Client: The target is a SnoaL-like protein from Camelimonas: MQQQAHLPAEAARRLATQYIALWNEADATRRQALATELFTRGAAYLDPMMAGEGPDGISGMVGAAQQQFAGLSFNLRGEPEATGDCVRFSWSLGPAGGASVAAGTDFARVDGGRFSNVTGFIDQKPGDPPPAS

The starting nanobody is: EVQLVESGGGLVQPGGSLRLSCAASDYIFDDYVIGWYRQAPGKGREFVAAIVEGDYTYYADSVKGRFTISRDNSKNTVYLQMNSLRAEDTAVYYCAAFKLFSPGKAYWGQGTQVTVSS

Consultant: Nothing here is measured: every structure and every change in binding is a computed prediction.

Client: Numbering each chain sequentially, what does P103I in the binder's CDR3 do?

Consultant: It ranks about level with the starting design, which remains the baseline. Pro103 makes no consistent target contact, and the variant's placement is too uncertain to show whether isoleucine finds one.

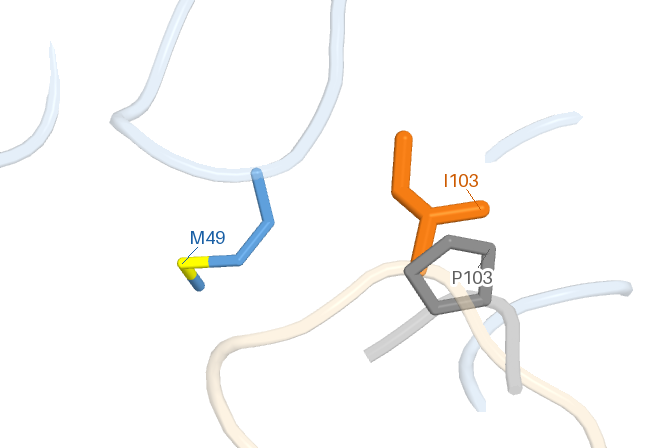
P103I near the target's Met49, with the old side chain gray, the new one orange and target residues blue. Dashes in these pictures mark polar contacts in a single prediction; the discussion ignores those that don't recur across predictions.

Client: What about K105L with A106P, also in CDR3?

Consultant: Predicted affinity holds steady, and neither is kept. Leu105 grazes the target's Gln67, where lysine had no lasting contact, and Pro106 rests against Gln67, whereas alanine brushed Gln68. Meanwhile the binder's Asp61 leaves the target's Gly97, so the changes may offset each other.

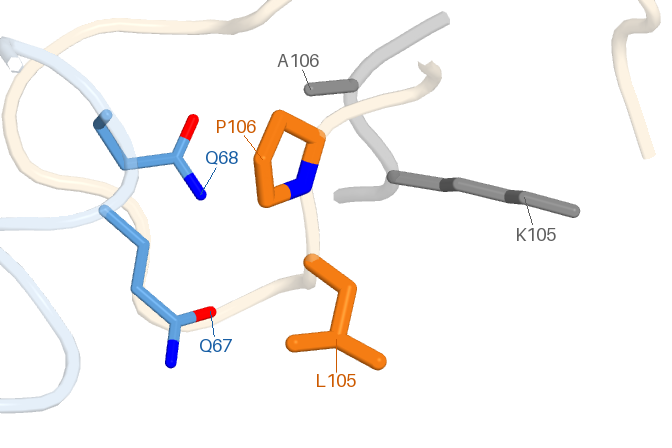
K105L and A106P with the target's Gln67 and Gln68.

Client: And K99S in the same loop?

Consultant: Predicted affinity falls, so Lys99 stays. It only skims the target's Gln68, and the serine variant has no reliable pose. So light a contact doesn't explain the loss.

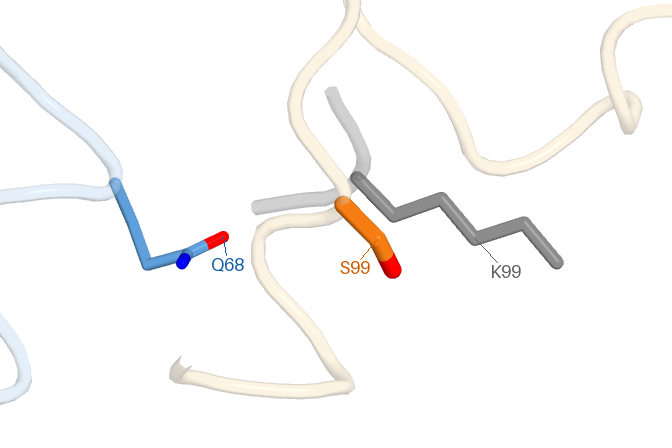
K99S beside the target's Gln68.

Client: How do L100M and F101P fare together in CDR3?

Consultant: The variant ranks lower and is dropped. The binder's Leu100 lies against the target's Phe69, Leu93 and Pro126, while Phe101 meets Met49, Phe69, Trp91, Leu93, Ala102 and Ile122. The new contacts are uncertain. Proline could leave that hydrophobic pocket underfilled and constrain the loop, but methionine may share the blame.

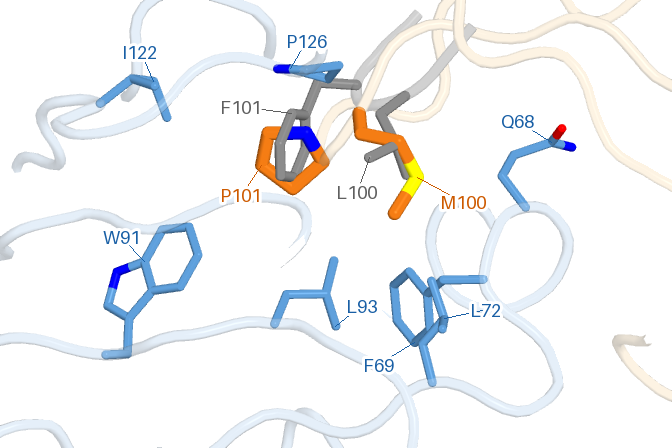
L100M and F101P among target residues including Phe69, Trp91, Leu93 and Pro126.

Client: What happens with Y58F in CDR2?

Consultant: It is predicted to bind worse, so tyrosine stays. Tyr58 sits against the target's Pro95, Ala99, Ser100 and Val101; the variant cannot be placed with confidence. Only the hydroxyl is removed, which suggests it matters, although no hydrogen bond appears to explain why.

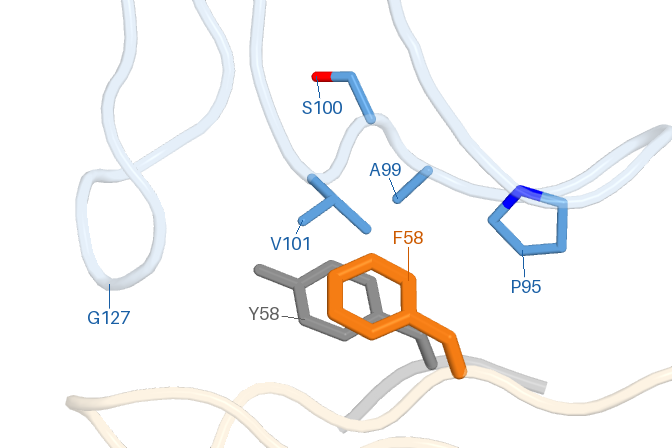
Y58F with the target's Pro95, Ala99, Ser100 and Val101.

Client: And E53W, also in CDR2?

Consultant: It ranks below the baseline and is set aside. Glu53 just reaches the target's Gly127, and tryptophan yields no dependable pose. A bulky ring may suit this loop edge less than a flexible, charged side chain.

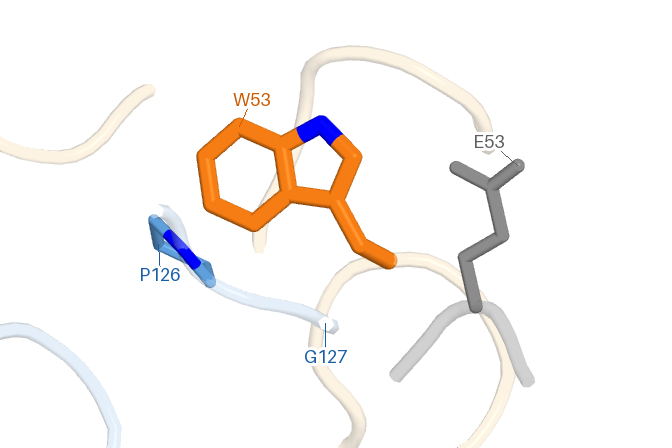
E53W near the target's Pro126 and Gly127.

Client: Suppose V52L in CDR2 comes with L100V in CDR3?

Consultant: Predicted affinity falls, and both are discarded. The original residues both touch the target's Pro126, with Leu100 also reaching Phe69 and Leu93. The variant's pose is unclear. Valine may be too short at 100, but the two effects cannot be separated.

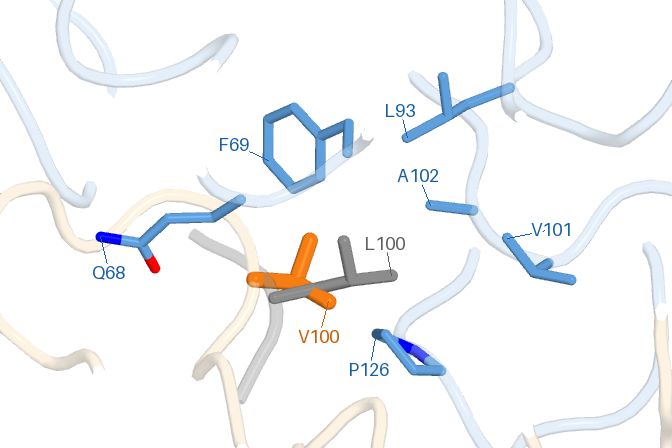
L100V with the target's Phe69, Leu93 and Pro126.

Client: What do F98L and S102R do in CDR3?

Consultant: The ranking hardly moves, and the baseline stands. Leu98 leans on the target's Gln68 as phenylalanine did, so that contact seems not to require a ring. Arg102 brushes Met49 and Gln68, where serine brushed only Gln68. The binder's Trp108 gains contact with the target's Ala70, while Asp61 loses Gly97.

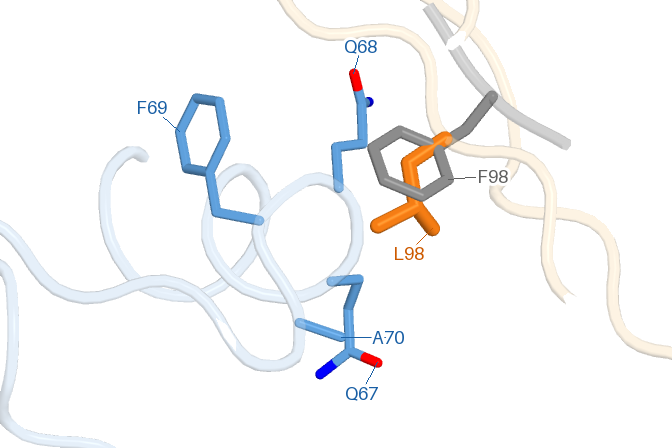
F98L beside the target's Gln67, Gln68, Phe69 and Ala70.

Client: How about Y59L in CDR2 with F101L in CDR3?

Consultant: The pair is predicted to bind about as well, and is not adopted. Tyr59 grazes the target's Pro95 and Gly98; leucine grazes only Pro95. Leu101 keeps the target's Trp91 and adds Phe74, giving up phenylalanine's other contacts. The pocket apparently tolerates another sizeable hydrophobic side chain.

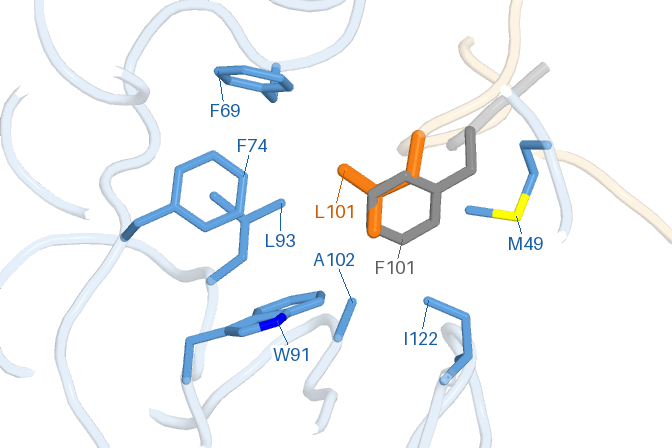
F101L among target residues including Phe69, Phe74 and Trp91.

Client: And V52I in CDR2 with F98Y in CDR3?

Consultant: Predicted affinity rises, making this the new baseline. The longer Ile52 meets the target's Val101, where valine met Pro126. Tyr98 stays against Gln68 and, now carrying a hydroxyl, hydrogen-bonds to its backbone.

Elsewhere, the binder's Tyr56 gains the target's Pro95 and a hydrogen bond to the Ala99 backbone, and Phe47 trades the target's Leu72 for Ala70. The binder's Val33 leaves Pro126, and Tyr37 loses its hydrogen bond to Ala70. Neither substitution can be credited alone.

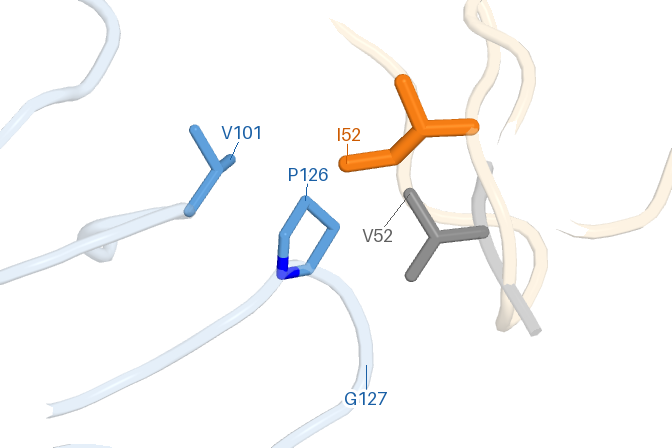
V52I with the target's Val101, Pro126 and Gly127.

Client: What does L100R in CDR3 do?

Consultant: It ranks far lower, so leucine stays. In this baseline Leu100 nestles against the target's Gln68, Phe69 and Pro126; with arginine, no trustworthy pose emerges. Burying a charge against this largely nonpolar surface is probably costly.

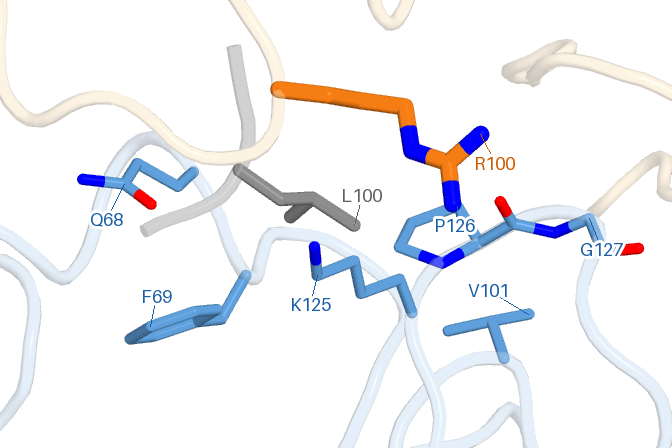
L100R, overlaid on the baseline's pose, with the target's Gln68, Phe69 and Pro126.

Client: What about I34M in CDR1?

Consultant: The variant is predicted to bind better and becomes the baseline. Neither residue consistently touches the target, and the binder's Tyr98 even loses its hydrogen bond to Gln68, so contacts don't explain the gain. This position usually faces the nanobody's core, where methionine might adjust support for the loops.

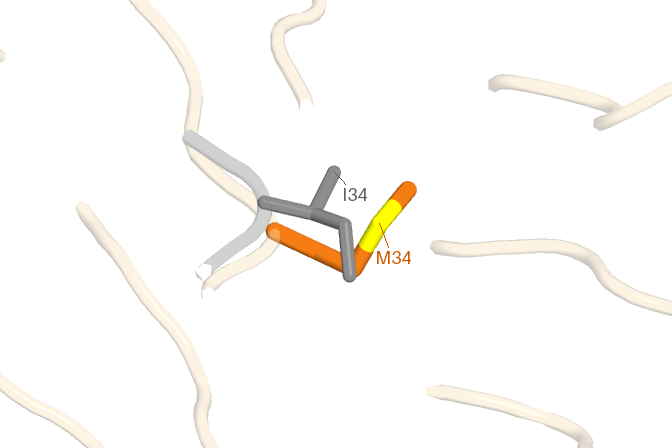
I34M, with no target residue close enough to be drawn.

Client: And E53N together with Y58F in CDR2?

Consultant: Predicted affinity falls sharply, and neither is retained. Glu53 lightly touches the target's Gly127, and Tyr58 now lies on Gly71, Leu72 and Pro95. The variant's contacts are unresolved. Y58F already ranked lower alone, so it plausibly contributes, while asparagine's share is unknown.

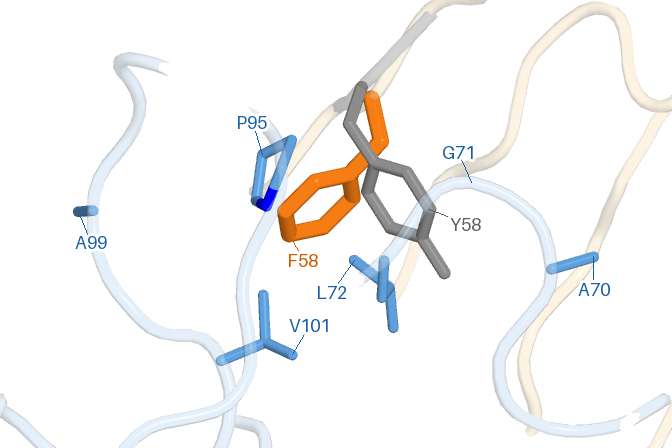
Y58F, overlaid on the baseline's pose, with the target's Gly71, Leu72 and Pro95.

Client: What comes of S102E with P103I in CDR3?

Consultant: This variant ranks far higher and takes over as the baseline. Glu102 keeps serine's hydrogen bond to the target's Gln68, made through the binder's backbone. Where Pro103 only brushed Gln68, Ile103 fits against Met50, Ala65 and Gln68.

The binder's Asp31 and Glu53 also gain the target's Pro126, and Glu53 hydrogen-bonds to the Gly127 backbone. Ile52 loses the target's Val101, Leu100 leaves Gln68, and Phe101 loses a backbone hydrogen bond to Gln68.

Isoleucine's added hydrophobic contact is a tempting explanation, but P103I alone left the starting design's rank about unchanged. It may need Glu102 or the intervening substitutions, or glutamate may drive the gain.

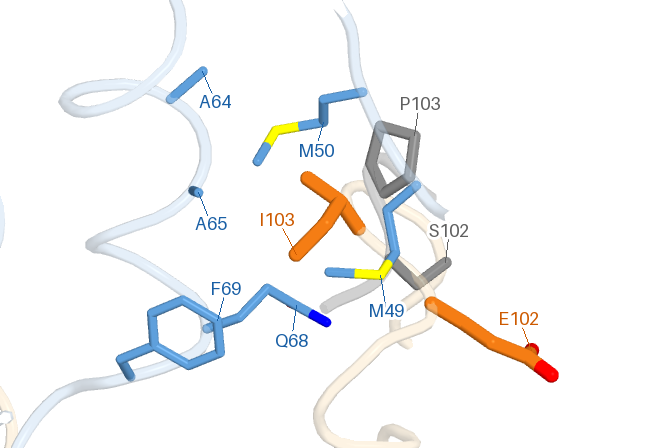
S102E and P103I with target residues including Met50, Ala65 and Gln68.

Client: How does Y58N in CDR2 fare with L100V in CDR3?

Consultant: The pair is predicted to bind much worse, leaving the baseline unchanged. Tyr58 covers the target's Gly71, Leu72 and Pro95, and Leu100 touches Phe69, Leu93 and Pro126. No convincing pose is found for the variant. Both replacements are smaller and probably sacrifice packing, though their shares are unknown.

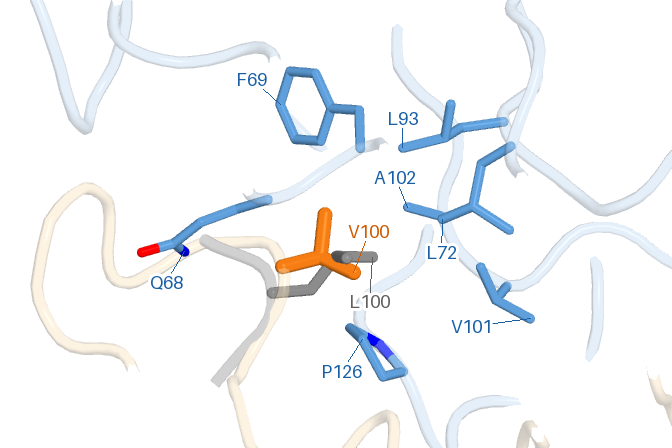
L100V among the target's Phe69, Leu93 and Pro126.

Client: Which design is best overall?

Consultant: The one carrying I34M, V52I, F98Y, S102E and P103I. It ranks far above the start, and its interface is confidently predicted: EVQLVESGGGLVQPGGSLRLSCAASDYIFDDYVMGWYRQAPGKGREFVAAIIEGDYTYYADSVKGRFTISRDNSKNTVYLQMNSLRAEDTAVYYCAAYKLFEIGKAYWGQGTQVTVSS

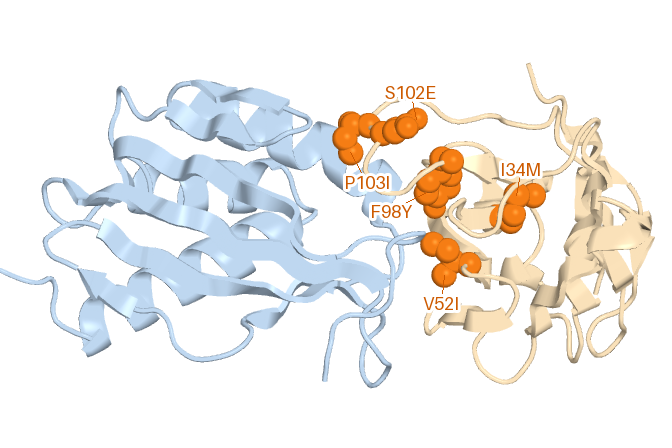
The whole final complex, target pale blue and binder pale orange, with side chains that differ from the start as orange spheres.

Client: So what does this target want from a binder?

Consultant: The predictions favor a hydrophobic CDR3 tip. Leu100 covers the target's Phe69, Leu93 and Pro126; Phe101 reaches Met49, Phe69, Ala102, Ile122 and Lys125, with leucine apparently tolerated in its place; and Ile103 meets Met50 and Ala65. The target's helical Gln68 takes packing from the binder's Tyr98 and hydrogen bonds from the backbones of Lys99 and Glu102.

Around that center, they favor aromatic side chains against the target's loops: the binder's Tyr37 and Phe47 on Ala70, and Tyr56 and Tyr58 on Pro95. The binder's Asp31, Ile52 and Glu53 gather at the target's Pro126, with Glu53 bonding to Gly127. Methionine is preferred at binder position 34, away from the interface.

In the binder, the predictions argue against arginine at 100, phenylalanine at 58, serine at 99 and tryptophan at 53. Valine or methionine at 100, proline at 101, leucine at 52 and asparagine at 53 or 58 are also suspect, but each appears only alongside another substitution.